# Nanobody Substitutions Against a Ricin-Type Domain

The target is a RICIN domain-containing protein from unclassified Streptomyces, and the binder is a nanobody. Residues are numbered sequentially along each chain shown.

Target sequence: MGTKRCLAVPNDSTANGTQLFQWTCSNGTEQLWRLENVAGGNGDRYIVRNSNSQKCLAMPGASVEDGVQAIQWACSGDDEQVWIHDSIGRVRNLHSGKCLVVPSGSTTIGTRVIQWPCTTGDEQKWTW

Starting binder sequence: QVQLVESGGGSAQPGGSLRLSCAVSGSTDNVSAMGWFRQAPGKQRELVARIYKRIGEINYADSVKGRFTISRDNGWNTVYLQSNSLKPEDSAVYYCNVKAYSTSLFRSEDYWGQGTQVTVSS

Modelled complex:
Amino acid sequence: MGTKRCLAVPNDSTANGTQLFQWTCSNGTEQLWRLENVAGGNGDRYIVRNSNSQKCLAMPGASVEDGVQAIQWACSGDDEQVWIHDSIGRVRNLHSGKCLVVPSGSTTIGTRVIQWPCTTGDEQKWTW
Amino acid sequence: QVQLVESGGGSAQPGGSLRLSCAVSGSTDNVSAMGWFRQAPGKQRELVARIYKRIGEINYADSVKGRFTISRDNGWNTVYLQSNSLKPEDSAVYYCNVKAYSTSLFRSEDYWGQGTQVTVSS
């Protein structure tokens, strides 16, 4: 995938509930995310841990609604923090069934990263 | 919070079948997955089958694949386990399980029924 924008935690925040944005890729640890395998699937399930805060990619309140912005939260291993990274690069929330996306394929720095019904669009494809 | 009541347990002969049901009451909006676990005397509780509500994925323990089928009604108010080709090794207390997000604890929790005994003659 040719996208050169990164999922980022603003202002090096370590707080639970900090909302996530699309940002210019850097070597900053607030944009470095580790995929850690978890049991229960075909090896495609992960928690996604931020290298700066050590918190996990999550949906606030385990929301299942379209357009809700992703956050970081203390890692629990719960289904709303478990993501499926599929063969075409989508990152799908185990709880909501929705994909992590950049709205309307925006390349604008500071664009909110949200969950949305899964499609095959490039705005839903992520690489590591 | 959700409440769970199992039914359908009992005795069977080897090769027989039982259909377990779990009535789920309360709000299911925060439910992520429903399933069945079992615990035989002297053993740890083990996953038998689980279905994830929104992605639709079903997972079975290897020991029951091809013999047991998990299903549910359209409203997610009842989850079933059709248990075919029963073996004495399937004898256990079977527990209905729901995994759901708790807003008061800010985390997912497992909810359990009281269990229903399944006994397969040796």

All structures here, and all verdicts on whether a change strengthens, weakens or preserves binding, are computed, not measured.

## Val31Gln and Glu57Trp

Problem: The first mutant changes the starting design at two places, Val31Gln in CDR1 and Glu57Trp in CDR2. Could this pair cost the binder some of its grip on the target?

Solution: Yes, the grip is predicted to loosen, and the starting design stays the best so far. In that design Glu57 forms a salt bridge with the target's Arg45, while Val31 only grazes the target's His95. Neither new side chain settles into a reliable modelled position. Tryptophan is uncharged, so it probably cannot replace the salt bridge, though the two substitutions are not tested apart.

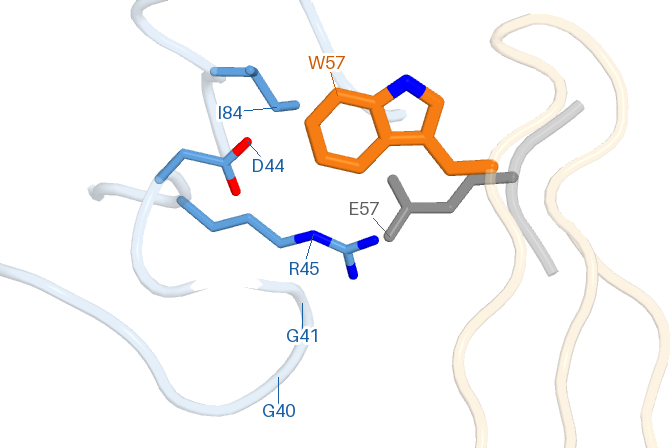
Close-up of Glu57Trp near target residues Gly40, Gly41, Asp44, Arg45 and Ile84, with the old side chain gray, the new one orange and the target's residues blue. Only one of the repeated predictions is pictured each time, with dashes for its possible hydrogen bonds; a bond that most other predictions lack is treated as absent in the text.

## Ile55Trp

Problem: The next mutant makes a single substitution in CDR2 of the starting design, Ile55Trp. How does it stack up against the best design so far on binding?

Solution: Behind it, by prediction, so Ile55 stays. Ile55 packs against the target's Arg92 and Leu94. The larger tryptophan has no dependable placement in the model. Its extra bulk may be hard to accommodate in this loop as it stands.

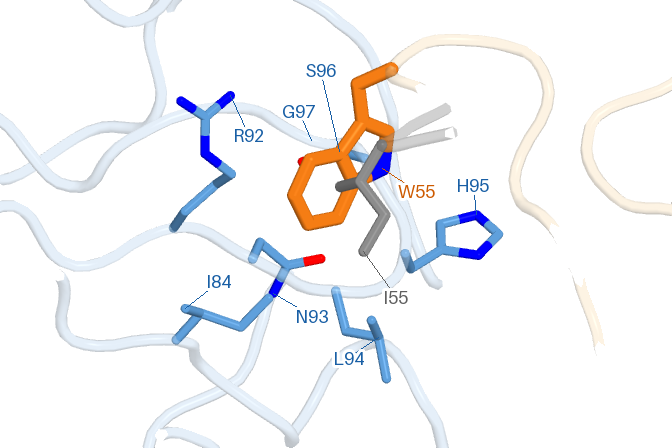
Close-up of Ile55Trp near target residues Ile84, Arg92, Asn93, Leu94, His95, Ser96 and Gly97.

## Ser108Ile

Problem: This mutant changes one CDR3 residue of the starting design, Ser108Ile. What is the expected affinity change?

Solution: An increase is predicted, and Ser108Ile is carried forward in the new best design. Ser108 packs on the target's Asp78 and hydrogen-bonds to it through its own backbone. Ile108 packs more widely, on the target's Ala62, Asp78, Asp79, Glu80 and His95. Nearby, the binder's Arg107 gains a salt bridge with Asp78, while Tyr101 gives up its packing on Glu80. The likely benefit is isoleucine's larger side chain, which covers more of the target than serine can.

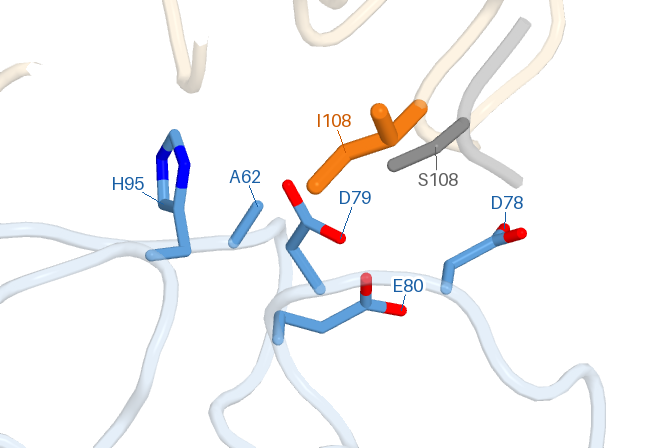
Close-up of Ser108Ile near target residues Ala62, Asp78, Asp79, Glu80 and His95.

## Ile55Trp and Phe106His

Problem: With Ile108 in place, a mutant combines Ile55Trp in CDR2 with Phe106His in CDR3. Does the pair favour or disfavour binding to the target?

Solution: It is predicted to disfavour binding, and neither substitution is kept. Ile55 again packs on the target's Arg92 and Leu94, whereas Phe106 has no lasting contact with the target. Both replacements are placed with little certainty. Tryptophan's size may again be the difficulty, but the pair cannot show how much histidine contributes.

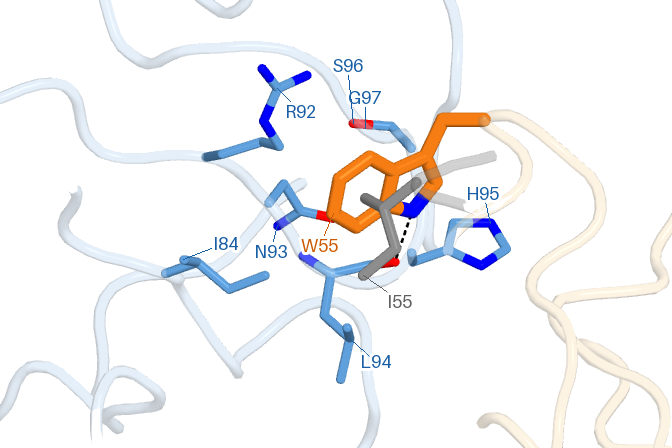
Close-up of Ile55Trp near target residues Ile84, Arg92, Asn93, Leu94, His95, Ser96 and Gly97.

## Arg54Asn and Ile55Asp

Problem: Two neighbours in CDR2 of the best design so far change together, Arg54Asn and Ile55Asp. Would swapping in this mutant improve the hit against the target?

Solution: No, it is a large predicted setback, and the best design so far stands. Arg54 packs on the target's Val64 and Ser96, and its side chain hydrogen-bonds to the backbone of His95. Ile55 packs on Arg92 and Leu94. Neither replacement finds a trustworthy position. Aspartate is small and charged, so it is probably a poor substitute for greasy isoleucine against Leu94. The share owed to Arg54Asn is unknown.

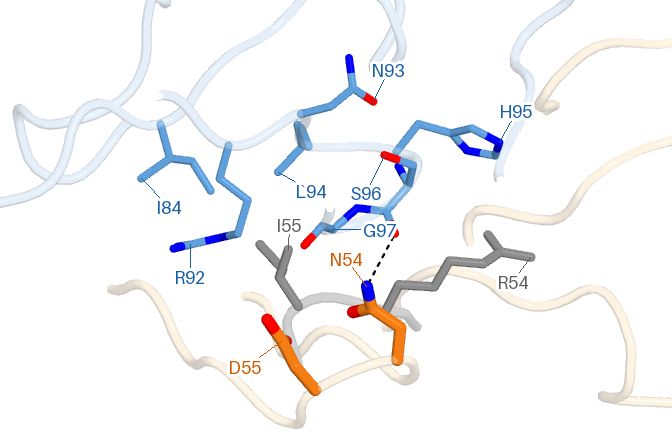
Close-up of Arg54Asn and Ile55Asp near target residues Ile84, Arg92, Asn93, Leu94, His95, Ser96 and Gly97.

## Tyr52Arg and Asn59Ser

Problem: Another CDR2 mutant of the best design so far carries Tyr52Arg and Asn59Ser. What does the pair do to the binding of the binder?

Solution: It leaves predicted binding about unchanged, and the best design so far is retained. Tyr52 hydrogen-bonds to the target's Arg45 and packs on Arg45 and Leu94. Arg52 keeps the Leu94 contact and gains a salt bridge with the target's Asp79, but it sits close to the like charge of Arg45. Asn59 has only a slight contact with Arg45, and Ser59 has no steady one. Elsewhere, the binder's Lys99 loses its salt bridge with Asp79, Arg54 its hydrogen bond to the backbone of His95, and Ile55 its packing on Leu94. The new charge pairing is plausibly offset by these losses.

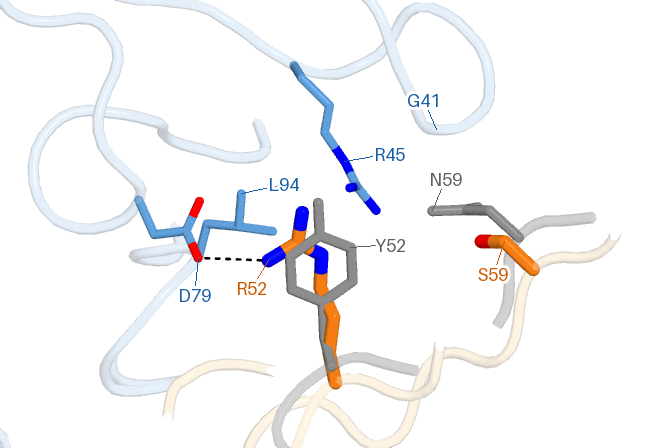
Close-up of Tyr52Arg and Asn59Ser near target residues Gly41, Arg45, Asp79 and Leu94.

## Glu57Gln, Asn59Gln and Arg107Asn

Problem: Three substitutions enter the best design so far, Glu57Gln and Asn59Gln in CDR2 and Arg107Asn in CDR3. Could they cost the binder some of its grip on the target?

Solution: Yes, the grip is predicted to loosen greatly, and none of the three is kept. Glu57 bridges to the target's Arg45 and Arg107 to its Asp78, while Asn59 touches Arg45 only lightly. All three new side chains lack a well-defined modelled position. Glutamine and asparagine are polar but neutral, so neither can rebuild a salt bridge, a likely part of the loss.

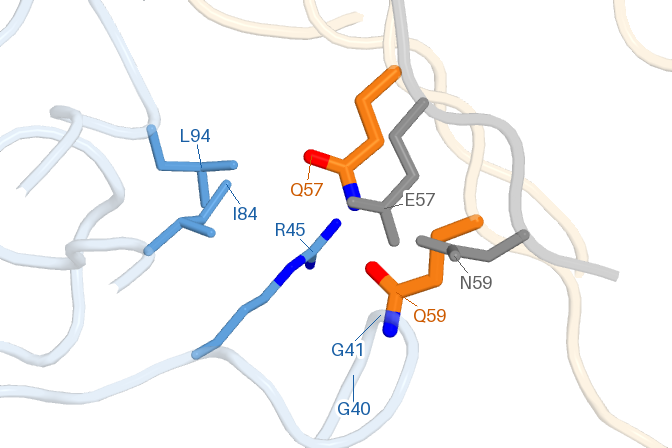
Close-up of Glu57Gln and Asn59Gln near target residues Gly40, Gly41, Arg45, Ile84 and Leu94.

## Ser32Glu and Ile108Lys

Problem: This mutant puts a charge into each of two loops of the best design so far, through Ser32Glu in CDR1 and Ile108Lys in CDR3. How does it compare on binding?

Solution: Far behind, by prediction, so Ser32 and Ile108 remain. Ser32 hydrogen-bonds to the target's Asp79 and His95 and packs on both. Ile108 has its broad packing over Ala62, Asp78, Asp79, Glu80 and His95. The model fixes neither replacement with confidence. Serine is small, and a longer, charged side chain may not fit so closely at position 32. The effect of Ile108Lys cannot be separated out.

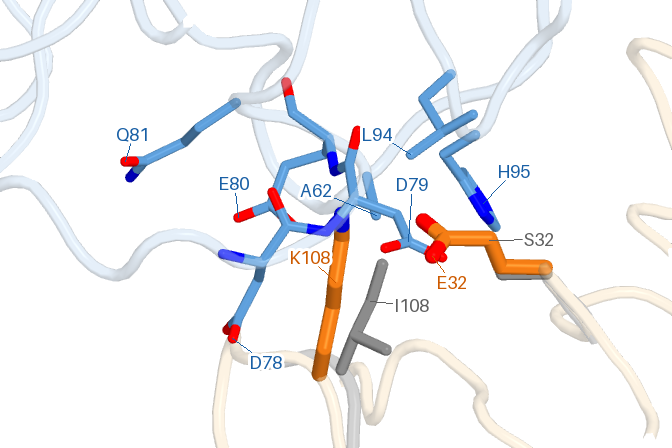
Close-up of Ser32Glu and Ile108Lys, with the mutant laid onto the earlier design's pose, near target residues Ala62, Asp78, Asp79, Glu80, Gln81, Leu94 and His95.

## Lys53Pro and Ile55Trp

Problem: A CDR2 mutant of the best design so far joins Lys53Pro to Ile55Trp. What is the expected affinity change?

Solution: An increase is predicted, and both substitutions join Ser108Ile in the new best design. Position 53 has no steady target contact before or after. Ile55 packs on the target's Arg92 and Leu94; Trp55 reaches Ile84, Arg92, Leu94 and Gly97, and its side chain hydrogen-bonds to the backbone of Leu94. The binder's Asn30 gains hydrogen bonds to His95 and the backbone of Ala62, and Asn59 gains one to Arg45. Against that, Arg54 loses its bond to the backbone of His95, and Ile108 its packing on Glu80.

Tryptophan's broad aromatic surface now appears to be used. Proline is rigid and may help shape the loop for it, but Lys53Pro is never tested alone.

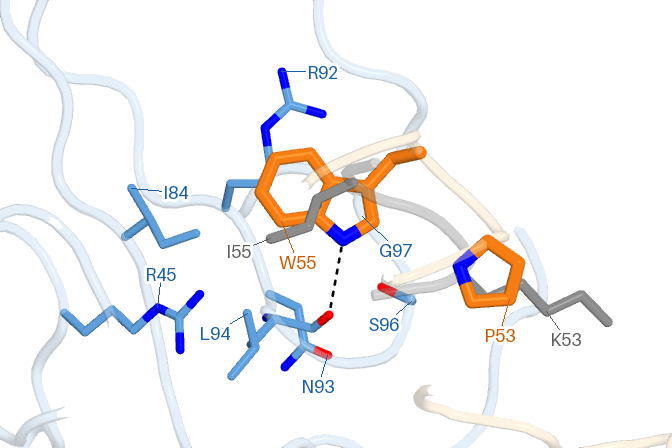
Close-up of Lys53Pro and Ile55Trp near target residues Arg45, Ile84, Arg92, Asn93, Leu94, Ser96 and Gly97.

## Ser32Arg and Glu57Ala

Problem: The best design so far takes on Ser32Arg in CDR1 and Glu57Ala in CDR2. Does the pair favour or disfavour binding to the target?

Solution: It is predicted to disfavour binding strongly, and the design is left as it was. Ser32 hydrogen-bonds to and packs on the target's Asp79 and His95, and Glu57 bridges to Arg45. The replacements have no clear modelled placement. Arginine is much bulkier than serine, and alanine has no charge to offer Arg45; either could contribute.

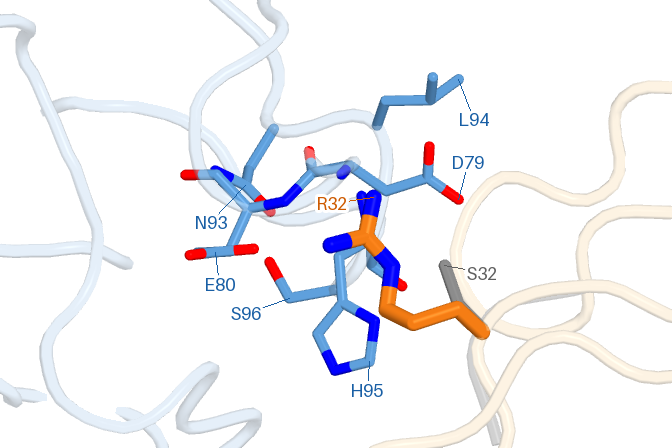
Close-up of Ser32Arg, with the mutant laid onto the earlier design's pose, near target residues Asp79, Glu80, Asn93, Leu94, His95 and Ser96.

## Val31Asp and Asn59Gly

Problem: Here the best design so far receives Val31Asp in CDR1 and Asn59Gly in CDR2. Would the swap improve the hit against the target?

Solution: No, a large setback is predicted, and both original residues stay. Val31 makes only marginal contact with the target's His95, but Asn59 now hydrogen-bonds to Arg45. Neither new residue is modelled with confidence. Glycine has no side chain with which to replace asparagine's bond, which probably accounts for some of the loss.

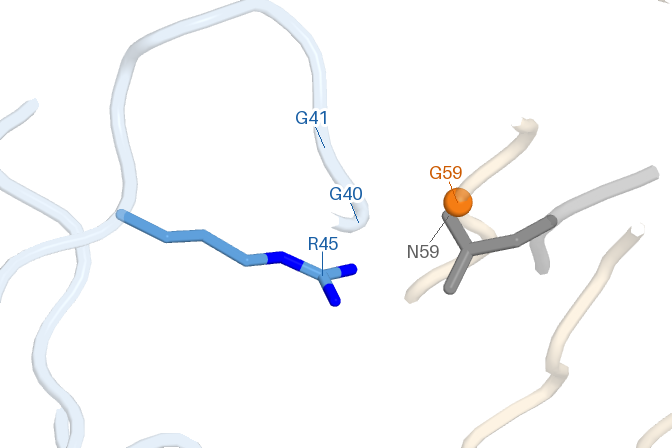
Close-up of Asn59Gly near target residues Gly40, Gly41 and Arg45.

## Arg54Asn and Phe106His

Problem: The next mutant of the best design so far pairs Arg54Asn in CDR2 with Phe106His in CDR3. What does this do to the binding of the binder?

Solution: It is predicted to enhance binding, and both substitutions are carried forward. Arg54 by now only packs on the target's Val64. Asn54 packs on Ser96, and its side chain hydrogen-bonds to the backbone of His95. Phe106 has no steady contact, while His106 packs on the target's Trp73. The binder's Asn30 also gains a hydrogen bond to the backbone of Gly61, and Trp55 packs on Ser96. The salt bridge from Glu57 to Arg45 disappears, so these gains seem to outweigh it. Which substitution matters more is untested.

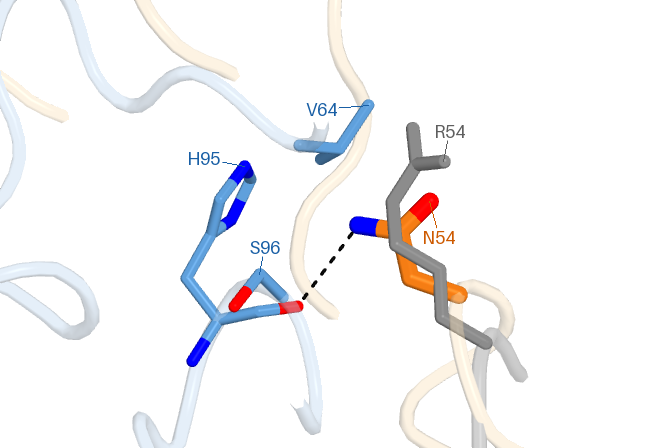
Close-up of Arg54Asn near target residues Val64, His95 and Ser96.

## Tyr101Gln and Arg107Tyr

Problem: Two CDR3 residues of the best design so far change, Tyr101Gln and Arg107Tyr. Could this cost the binder some of its grip on the target?

Solution: Yes, the predicted loss of grip is large, and neither substitution is adopted. Tyr101 packs on the target's Gly61 and Ala62, but Gln101 scarcely meets Gly61. Arg107 packs on Ser76 and Asp78 and bridges to Asp78, whereas Tyr107 has only a faint contact with Asp78. Ile108 also loses its packing on Asp79. Neutral tyrosine cannot restore arginine's salt bridge, which likely contributes.

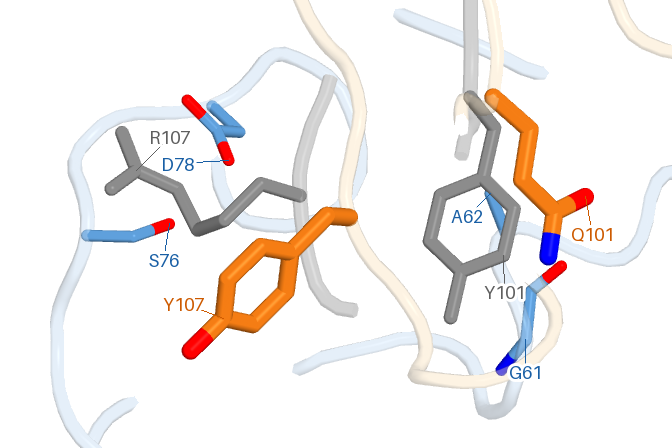
Close-up of Tyr101Gln and Arg107Tyr near target residues Gly61, Ala62, Ser76 and Asp78.

## Ala33His and Asn59Tyr

Problem: This mutant adds larger side chains to the best design so far, Ala33His in CDR1 and Asn59Tyr in CDR2. How does it stack up on binding?

Solution: Far behind, by prediction, so both substitutions are dropped. Ala33 barely meets the target's Asp79, and His33 hydrogen-bonds to it. Tyr59 exchanges asparagine's hydrogen bond with Arg45 for packing on Gly40 and Gly41. Meanwhile the binder's Lys99 loses its salt bridge with Asp79, Asn30 its bond to the backbone of Gly61, and Arg107 its packing on Ser76. The added bulk may disturb these neighbours, at a cost the new contacts do not repay.

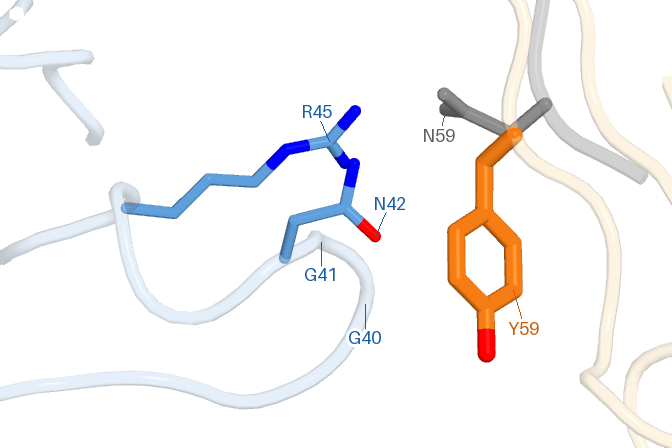
Close-up of Asn59Tyr near target residues Gly40, Gly41, Asn42 and Arg45.

## Thr28Ile, Asp29Ser and Ser102Asn

Problem: Three substitutions enter the best design so far, Thr28Ile and Asp29Ser in CDR1 and Ser102Asn in CDR3. What is the expected affinity change?

Solution: An increase is predicted, and all three are carried forward. None of these positions has a steady target contact before or after, so the contacts do not explain the gain, nor can it be assigned to any one substitution.

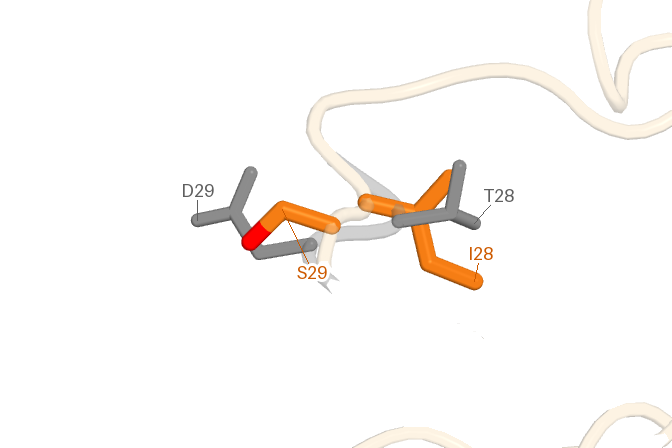
Close-up of Thr28Ile and Asp29Ser, with no target residue close enough to be drawn.

## The final design

The overall best is this last mutant, predicted to bind far better than the starting design. It combines Thr28Ile, Asp29Ser, Lys53Pro, Arg54Asn, Ile55Trp, Ser102Asn, Phe106His and Ser108Ile.

Final binder sequence: QVQLVESGGGSAQPGGSLRLSCAVSGSISNVSAMGWFRQAPGKQRELVARIYPNWGEINYADSVKGRFTISRDNGWNTVYLQSNSLKPEDSAVYYCNVKAYNTSLHRIEDYWGQGTQVTVSS

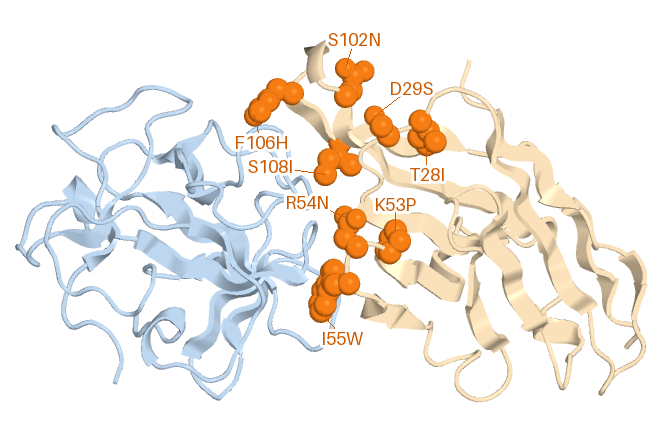
The whole final complex, with the target pale blue, the binder pale orange and the side chains that differ from the start shown as orange spheres.

## What this target wants from a binder

In CDR1, the predictions favor small, polar Ser32 beside the target's Asp79 and His95; the larger, charged glutamate and arginine appear only in mutants that fall far behind. Asn30, never varied, hydrogen-bonds to His95 and the backbone of Gly61 and Ala62, so it looks worth keeping.

In CDR2, they favor a broad aromatic at position 55 across Ile84, Arg92, Leu94 and Gly97, but only alongside Pro53; tryptophan without that proline falls behind. A short polar Asn54 suits the His95 backbone in the final setting. Tyr52 and Asn59 both serve Arg45. Arginine at 52 with serine at 59 comes out level, while glutamine, glycine and tyrosine at 59 occur only in losing combinations. Glu57 is best left alone, since every mutant that replaces it loses, although its salt bridge is absent from the later models.

In CDR3, positive charge suits the acidic Asp78 and Asp79, supplied by Arg107 and the untested Lys99. Ile108 has the clearest support, because its gain over serine is seen in isolation. Tyr101 against Gly61 and Ala62, and His106 against Trp73, complete the surface.

What to avoid is removing charge at 57 or 107, or adding bulk at 32. Most of these warnings come from combined substitutions, so they remain provisional.